# Reshaping a nanobody against the regulator CymR

The starting design is a nanobody (VHH) of 115 residues, set against the HTH-type transcriptional regulator CymR from Planctomycetia. All the structures here are predictions, and each outcome comes from comparing computed interfaces, with nothing measured at the bench.

Target sequence: MQIPARVHYACLAMLDLASQAGAGKPVALREITQRHGIPQPFLVQILQQLKAAGWVTSTRGAQGGYSLLVRPEQLSLLDIAQQIGCGDSGCGGGDDDTPEARVLRGVWEQASEAFREALAQTRLSDLAERCSEPSETMFYI

Starting nanobody: QVQLVESGGALVQPGGSLRLSCAASGFTVSGRTARWYRQAPGKEREWVAGMDSLNDKTSYEDSVKGRFTISRDDARNTVYLQMNSLKPEDTAVYYCNVLDGEEYWGQGTQVTVSS

Backbone model:
Amino acid sequence: MQIPARVHYACLAMLDLASQAGAGKPVALREITQRHGIPQPFLVQILQQLKAAGWVTSTRGAQGGYSLLVRPEQLSLLDIAQQIGCGDSGCGGGDDDTPEARVLRGVWEQASEAFREALAQTRLSDLAERCSEPSETMFYI
Amino acid sequence: QVQLVESGGALVQPGGSLRLSCAASGFTVSGRTARWYRQAPGKEREWVAGMDSLNDKTSYEDSVKGRFTISRDDARNTVYLQMNSLKPEDTAVYYCNVLDGEEYWGQGTQVTVSS
């Protein structure tokens, strides 16, 4: 199962705002593109979608940029995936009258539910906290 | 109902000090991103200072760094902006801003720095 690039970049942008918006300063679009290597045309579109969802806000001016509008503990990865995804592309097509097709669809539905549950349990705040943890370091040398 | 009310704006002489207050009702400021903005006559509203929701880190626009201090009193549910060494260019309406699922703004308080 693949995470669409668009969903991955949206989660990175939201995580960046949750982590790097430290001290309440708006985060410039260029800072996000440079930190994560996100293509600027993608990031612009993604941020517009996140703003339309009411999850980010923007400020104009030389000290302008984007800020996280929601609290990070209020959003899951599933929320972001559902907002940014173009809906369910669906597995397979065709008629589902056959016993074999019903059995397979049941397996795919079960797998899809497990996937959604995993994303629903992952809060943006949990990820932001994990990113701020000190690593075991070679700095003692 | 959610409300932010700024107070403490005044006329002061250059080099003076003021403390602005932003009292919140209907929600708590603890654990939220709090910010101060200002708008001088004929200009766009600009970010001045901010305080992080997670660890109370603070940041400041370059022209106020070292002169202004943002702080929070959770017991009074109030955000402050201590402004020292005020200059005529600090003259503006100052707005409190809090992010909590929505963007909340106060109505502003006027600060005038003039000899």

Numbering runs sequentially along each chain and follows no antibody scheme.

The nanobody uses both its CDRs and its framework. Its CDR2 residues Asp52, Lys57 and Ser59, with framework Trp47, lie along a target loop running from Gly22 to Pro26. Binder Arg35, Tyr37 and Glu103 hydrogen-bond to the target's strand residues Ser67, Thr59 and Thr57, respectively, and Glu44 pairs with target Arg60. In CDR3, Gly101 makes a main-chain hydrogen bond with target Leu69. The target's Arg71 forms a salt bridge with CDR3 Asp100 and also lies near CDR1 Arg32.

## Round 1: Gly50→Ser/Ser59→Thr

Both positions are in CDR2, where Gly50 grazes target Ala23 and Gly24, and Ser59 hydrogen-bonds to the Ala23 backbone. The variant ranks far lower than the starting design, and no reliable complex emerges. Each mutation adds bulk beside the target loop, so crowding is a plausible cause.

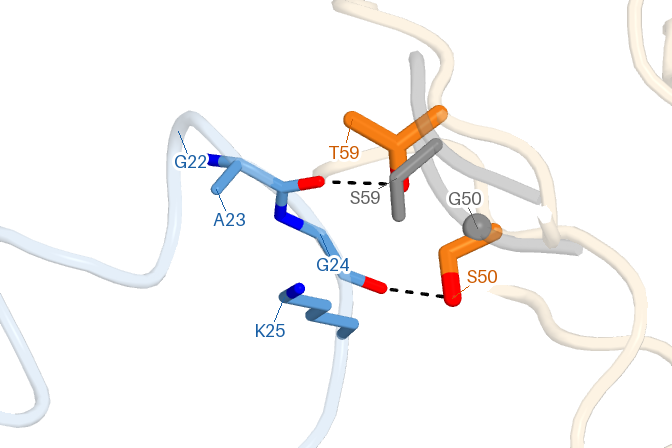
Gly50→Ser/Ser59→Thr beside target Gly22 to Lys25, with old side chains in gray, new ones in orange and target residues in blue. Throughout, dashed lines are the polar contacts of just the one model drawn; the text counts only contacts that most of the models share.

## Round 2: Asp52→Asn/Thr58→Pro

In CDR2, Asp52 rests against target Gly22 and Ala23, while Thr58 just reaches Ala23. Predicted affinity falls, and the nanobody's placement becomes uncertain. Proline could distort the CDR2 backbone, but the lost charge might matter too.

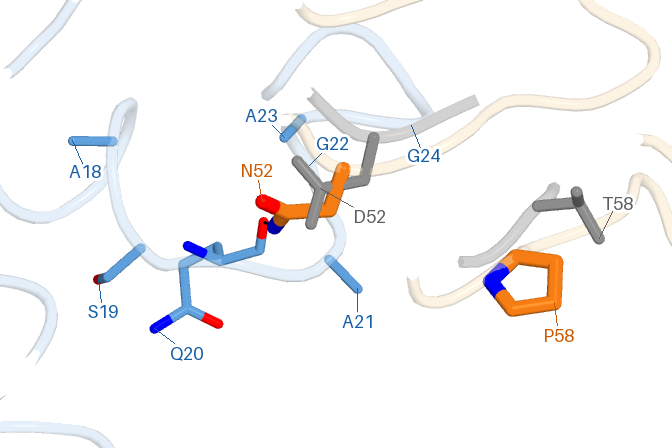
Asp52→Asn/Thr58→Pro near target residues Ala18 to Gly24.

## Round 3: Arg32→Tyr/Asp52→Thr

CDR1 Arg32 holds a positive charge near target Arg71, and Asp52 lies against Gly22 and Ala23. This variant is expected to be a stronger binder, and both mutations are carried forward.

Tyr32 now leans on Arg71, Thr52 keeps contact with Gly22, and binder Leu99 meets target Thr57. An aromatic ring is a good neighbor for arginine, so trading repulsion for packing probably helps, although the threonine's share is unknown.

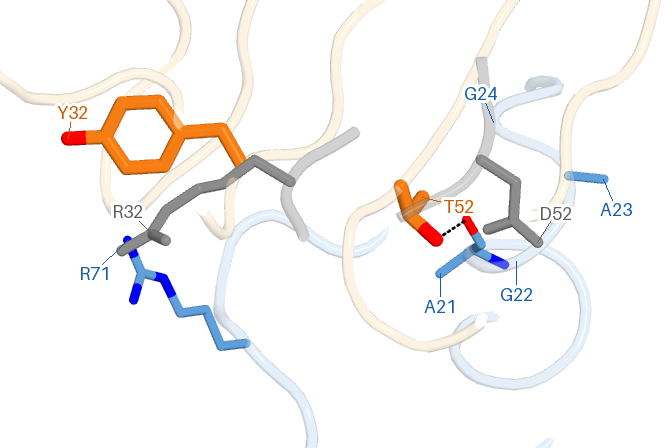
Arg32→Tyr/Asp52→Thr with target Arg71 and Ala21 to Gly24.

## Round 4: Leu54→Lys/Ser59→Gly

CDR2 Leu54 touches target Ser125, and Ser59 sits against Ala23, bonded to its backbone. Predicted affinity rises, making this the best design so far.

Lys54 comes just within reach of target Glu73, and Gly59 keeps only a faint contact with Ala23. Binder Arg35 gains a hydrogen bond to the Gly24 backbone. The lysine may suit its acidic neighbor, or the smaller residue at 59 may let the target loop settle closer.

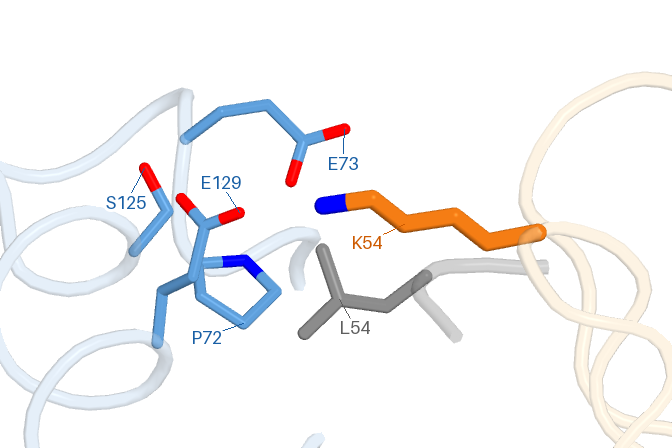
Leu54→Lys with target Pro72, Glu73, Ser125 and Glu129.

## Round 5: Gly50→Ser/Thr52→Ser

Gly50 skims target Ala23, and Thr52 now hydrogen-bonds to the Gly22 backbone. Against the best design so far, predicted affinity drops sharply, and the model cannot settle on a binding mode. Gly50→Ser has now appeared in two large losses with different partners. That suggests there is no room for a side chain here, though neither round tests it alone.

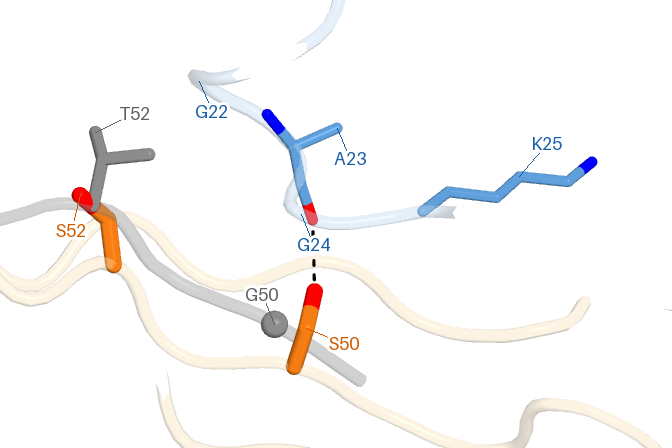
Gly50→Ser/Thr52→Ser next to target Gly22 to Lys25.

## Round 6: Gly31→Asp/Arg35→Leu

In CDR1, Gly31 brushes target Arg71, while Arg35 lies against Gly24 and hydrogen-bonds to both its backbone and Ser67. The pair ranks much lower, with no dependable structure for the complex. Leucine cannot replace the polar bonds that link arginine to the target's loop and strand. That is the likelier cause, but Asp31 may contribute.

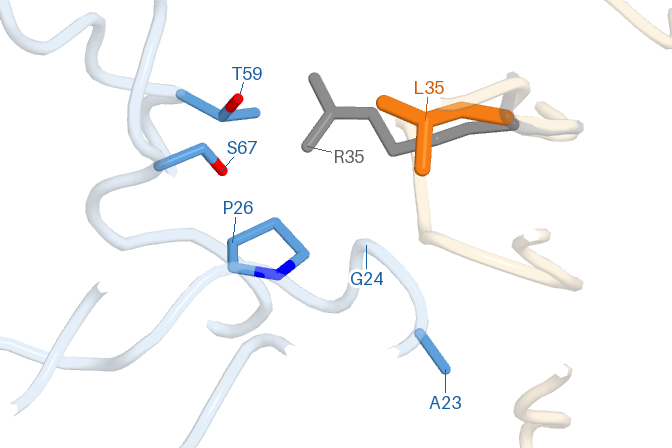
Arg35→Leu, laid onto the earlier design's pose, with target Ala23, Gly24, Pro26, Thr59 and Ser67.

## Round 7: Thr33→Phe

CDR1 Thr33 makes only a glancing contact with target Gly24. With this single mutation, predicted affinity increases, and it is kept.

Phe33 spreads over target Ala21, Ala23 and Gly24, and neighboring Tyr32 now nestles against Leu68, Val70 and Arg71. Alanine and glycine leave the loop's backbone exposed, and a flat ring probably covers that surface better than threonine can.

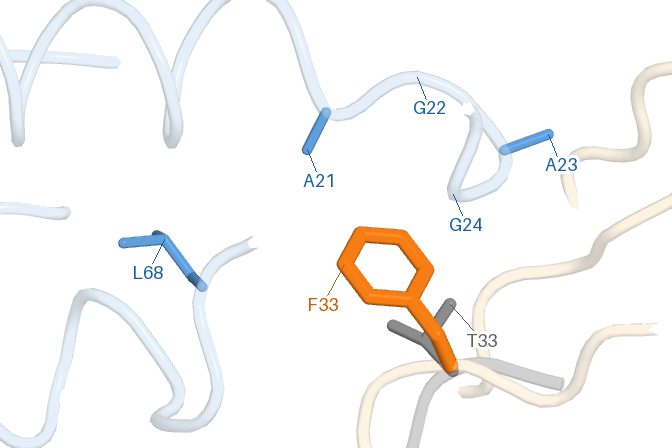
Thr33→Phe with target Ala21 to Gly24 and Leu68.

## Round 8: Tyr32→Lys/Phe33→Gly

Tyr32 contacts target Leu68, Val70, Arg71 and Pro72, while Phe33 covers Ala21, Ala23 and Gly24. The result is expected to be a far weaker binder, and it finds no convincing position on the target. Removing both rings presumably strips away much of the nonpolar contact, and lysine returns a positive charge to a site beside Arg71.

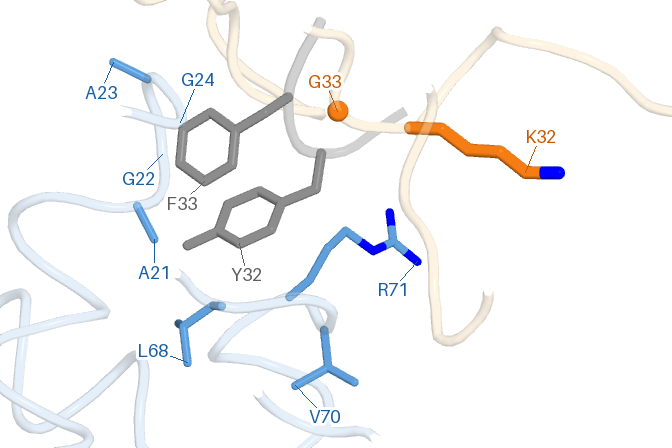
Tyr32→Lys/Phe33→Gly with target Ala21 to Gly24, Leu68, Val70 and Arg71.

## Round 9: Val29→Ile/Thr52→Asp

CDR1 Val29 has no consistent contact with the target, and Thr52 by now only skirts Gly22 and Ala23. The variant ranks higher and becomes the best design so far.

Ile29 also stays off the target, but Asp52 forms a salt bridge with Arg71. The binder's backbone bond to Arg71 passes from Ser30 to Gly31. Tyr32 adds target Leu69 and Phe33 adds Gly22, while Leu99 loosens from Thr57 and Leu69. The salt bridge is the likeliest benefit, though Ile29 could act indirectly. The starting design had Asp52 without this bridge, so its value seems to depend on the residues around it.

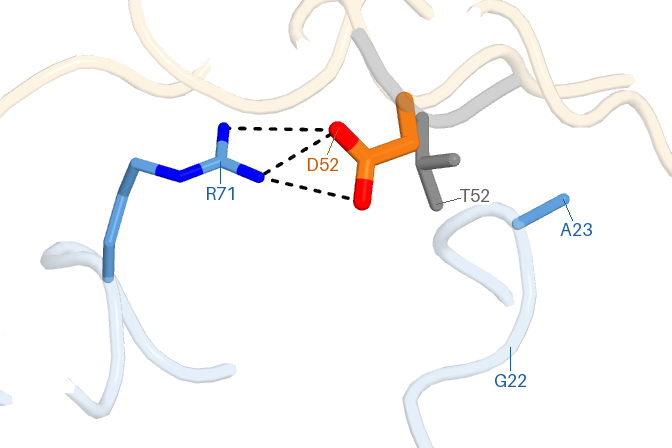
Thr52→Asp with target Gly22, Ala23 and Arg71.

## Round 10: Asp100→Pro

At this stage CDR3 Asp100 is only marginally in touch with target Leu69. Predicted affinity decreases steeply. Pro100 makes no lasting contact, and Tyr32 loses Leu69. Such small changes hardly explain the loss, but proline may constrain the backbone next to Gly101, or the negative charge may have helped at a distance.

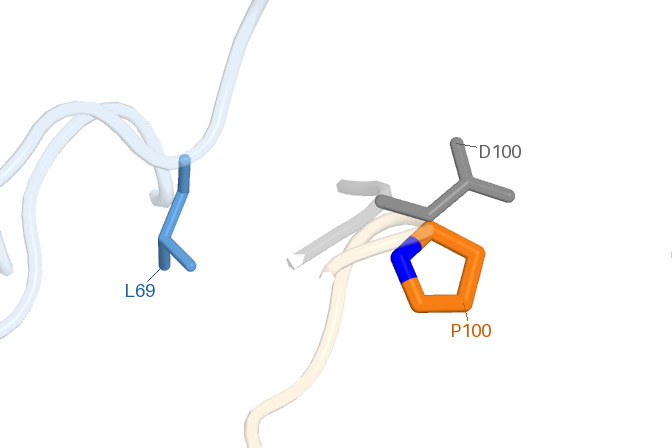
Asp100→Pro near target Leu69.

## Round 11: Tyr32→Lys/Glu102→Lys

Tyr32 lies along target Leu68 to Arg71, and CDR3 Glu102 grazes Leu69. This design is expected to be a weaker binder.

Lys102 makes the same light contact, whereas Lys32 retains only a trace of contact with Arg71. Phe33 trades Gly22 for Arg71, and binder Met51 loses a main-chain bond to Ala23. The missing ring is a likely cause, and both mutations also add positive charge facing a site that contains arginine.

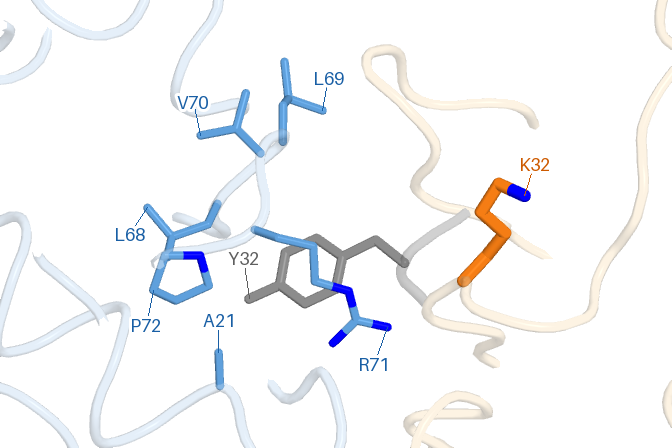
Tyr32→Lys with target Ala21 and Leu68 to Pro72.

## Round 12: Leu99→Ile

CDR3 Leu99 sits loosely among target Thr57, Ser67, Leu68 and Leu69. Predicted affinity is essentially unchanged, so leucine stays. Ile99 presses against Leu69, while Phe33 loses Gly22. The position appears to accept either hydrophobic shape.

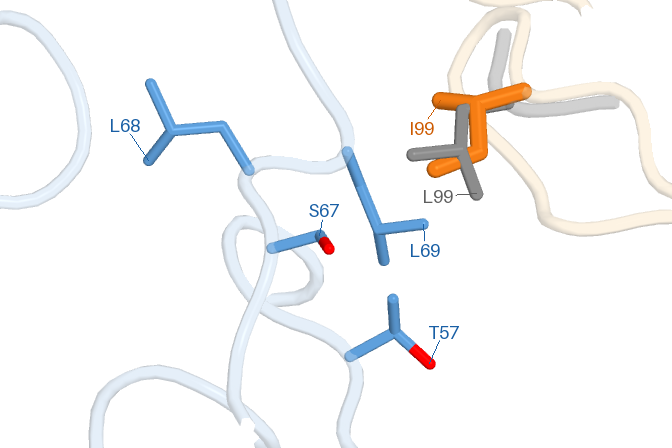
Leu99→Ile with target Thr57 and Ser67 to Leu69.

## Round 13: Leu99→Thr

The same leucine, lightly touching Thr57 and Ser67 to Leu69, becomes a smaller, polar residue. This time the design ranks lower.

Like isoleucine, Thr99 contacts Leu69, and Phe33 again loses Gly22. Here, however, binder Trp47 also gives up its packing and hydrogen bond with target Gly24. Hydrophobic bulk at 99 may help support the surrounding interface.

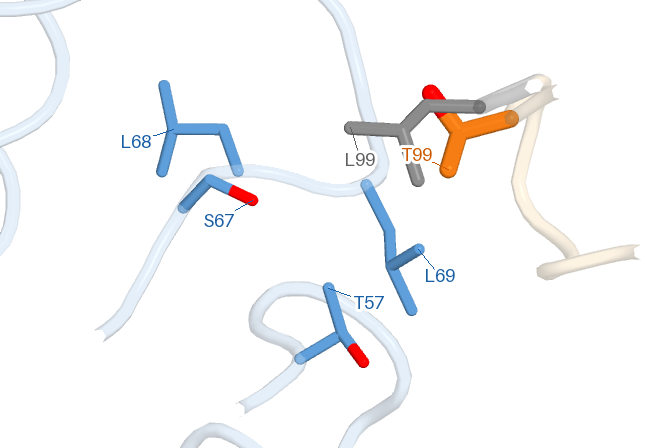
Leu99→Thr with target Thr57 and Ser67 to Leu69.

## Round 14: Met51→Ile

CDR2 Met51 shares a backbone hydrogen bond with target Ala23. The variant ranks about level with the best design so far and is not adopted. Ile51 only brushes Ala23, so that bond seems dispensable in this setting.

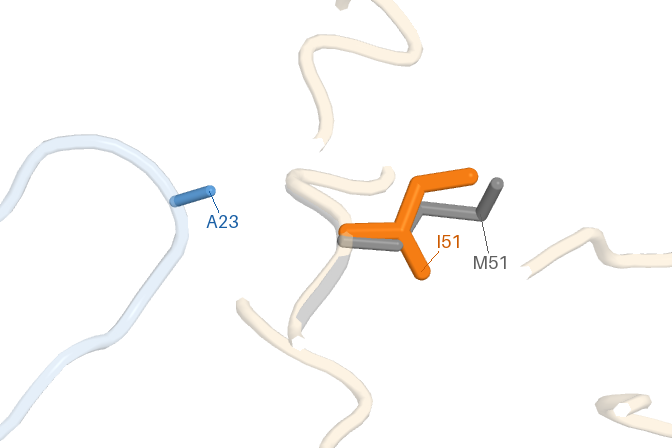
Met51→Ile beside target Ala23.

## Round 15: Asp52→Asn/Asp100→Thr

Asp52 holds the salt bridge to target Arg71, and Asp100 skims Leu69. Predicted affinity falls a long way.

Asn52 bonds to the Gly22 backbone instead, and Thr100 keeps a faint contact with Leu69. Binder Leu99 closes on Leu69, but Tyr32 comes away from Leu68, Leu69 and Val70. Two negative charges vanish together, and losing the salt bridge may be what unsettles the tyrosine.

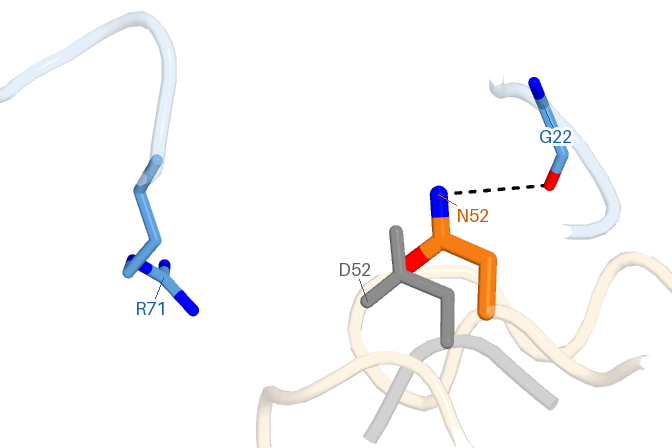
Asp52→Asn with target Gly22 and Arg71.

## Round 16: Tyr32→Phe/Ser53→Asp

Tyr32 rests along target Leu68 to Arg71, and CDR2 Ser53 just reaches Arg71. The design is expected to be a much weaker binder.

Phe32 has no stable contact, and Asp53 lies near the like charge of target Glu73. Leu99 gains Leu69, but the Asp52 salt bridge, the Met51 backbone bond and the contact of Phe33 with Gly22 all disappear. Repulsion from Glu73, the missing hydroxyl, or both could be responsible.

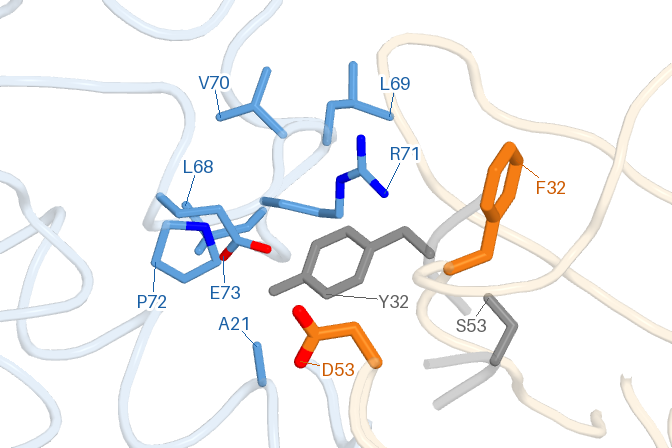
Tyr32→Phe/Ser53→Asp with target Ala21 and Leu68 to Glu73.

## Round 17: Tyr32→Trp/Gly101→Ala

Tyr32 again starts against target Leu68 to Arg71, and Gly101 makes its main-chain bond with Leu69. Predicted affinity decreases.

Ala101 preserves that bond, and Trp32 even extends the ring's contacts to Pro72. Elsewhere, Asp52 loses Arg71, Phe33 loses Gly22 and Trp47 loses its bond to Gly24. The added bulk at either position may shift the nanobody enough to cost more than it gains.

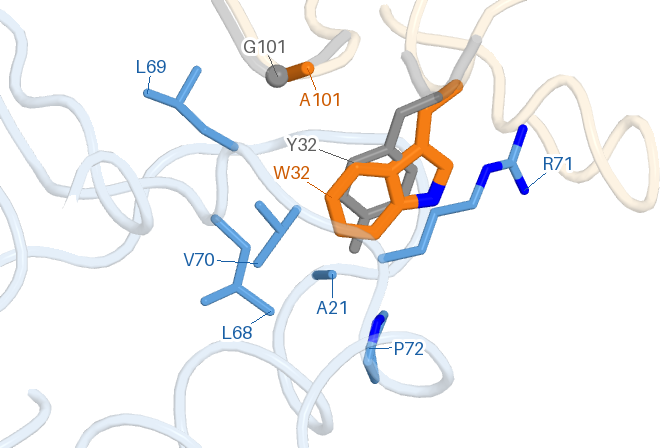
Tyr32→Trp/Gly101→Ala with target Ala21 and Leu68 to Pro72.

## Round 18: Lys54→Tyr/Lys57→Met

In CDR2, Lys54 now lies against target Arg71 and forms a salt bridge with Glu73, while Lys57 grazes Ala23. The variant ranks far lower and yields no trustworthy complex. Tyrosine cannot supply the charge that pairs with Glu73, a plausible cause, though Met57 cannot be excluded.

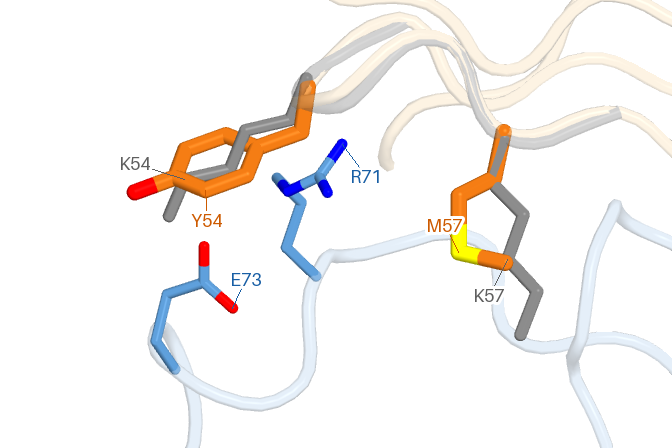
Lys54→Tyr/Lys57→Met, laid onto the earlier design's pose, with target Arg71 and Glu73.

## The final design

The best design overall is the one from round 9. It differs from the start by Val29→Ile/Arg32→Tyr/Thr33→Phe/Leu54→Lys/Ser59→Gly, with position 52 back at aspartate. It ranks far higher than the starting design, and its interface is predicted with confidence.

Final nanobody: QVQLVESGGALVQPGGSLRLSCAASGFTISGYFARWYRQAPGKEREWVAGMDSKNDKTGYEDSVKGRFTISRDDARNTVYLQMNSLKPEDTAVYYCNVLDGEEYWGQGTQVTVSS

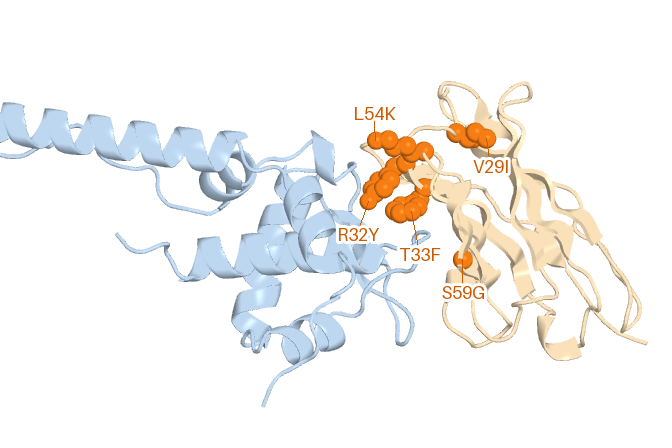
The final complex, with the target in pale blue, the binder in pale orange and the side chains that differ from the start as orange spheres.

## What this target wants

The predictions favor two neighboring rings in CDR1: phenylalanine at 33 over the target's Ala21 to Gly24, and tyrosine at 32 along Leu68 to Arg71. Only Phe33 shows its benefit as a lone mutation. Every replacement of Tyr32 ranks lower, though always alongside another change.

In CDR2 they favor complementary charges, with Asp52 facing target Arg71 and Lys54 facing Glu73. Binder Arg35 links target Gly24 and Ser67, and Trp47 covers Gly24 to Pro26. In CDR3, the Gly101 backbone bonds to target Leu69 and Glu103 bonds to Thr57. Glycine is the favored residue at 50 and sits well at 59. Position 99 accepts leucine or isoleucine, and 51 accepts methionine or isoleucine.

The predictions argue most directly against proline at 100 and threonine at 99. Less directly, because these come from paired mutations, they discourage a side chain at 50, a positive charge at 32, an acid at 53 near target Glu73, and removing the charges at 35, 52 and 54.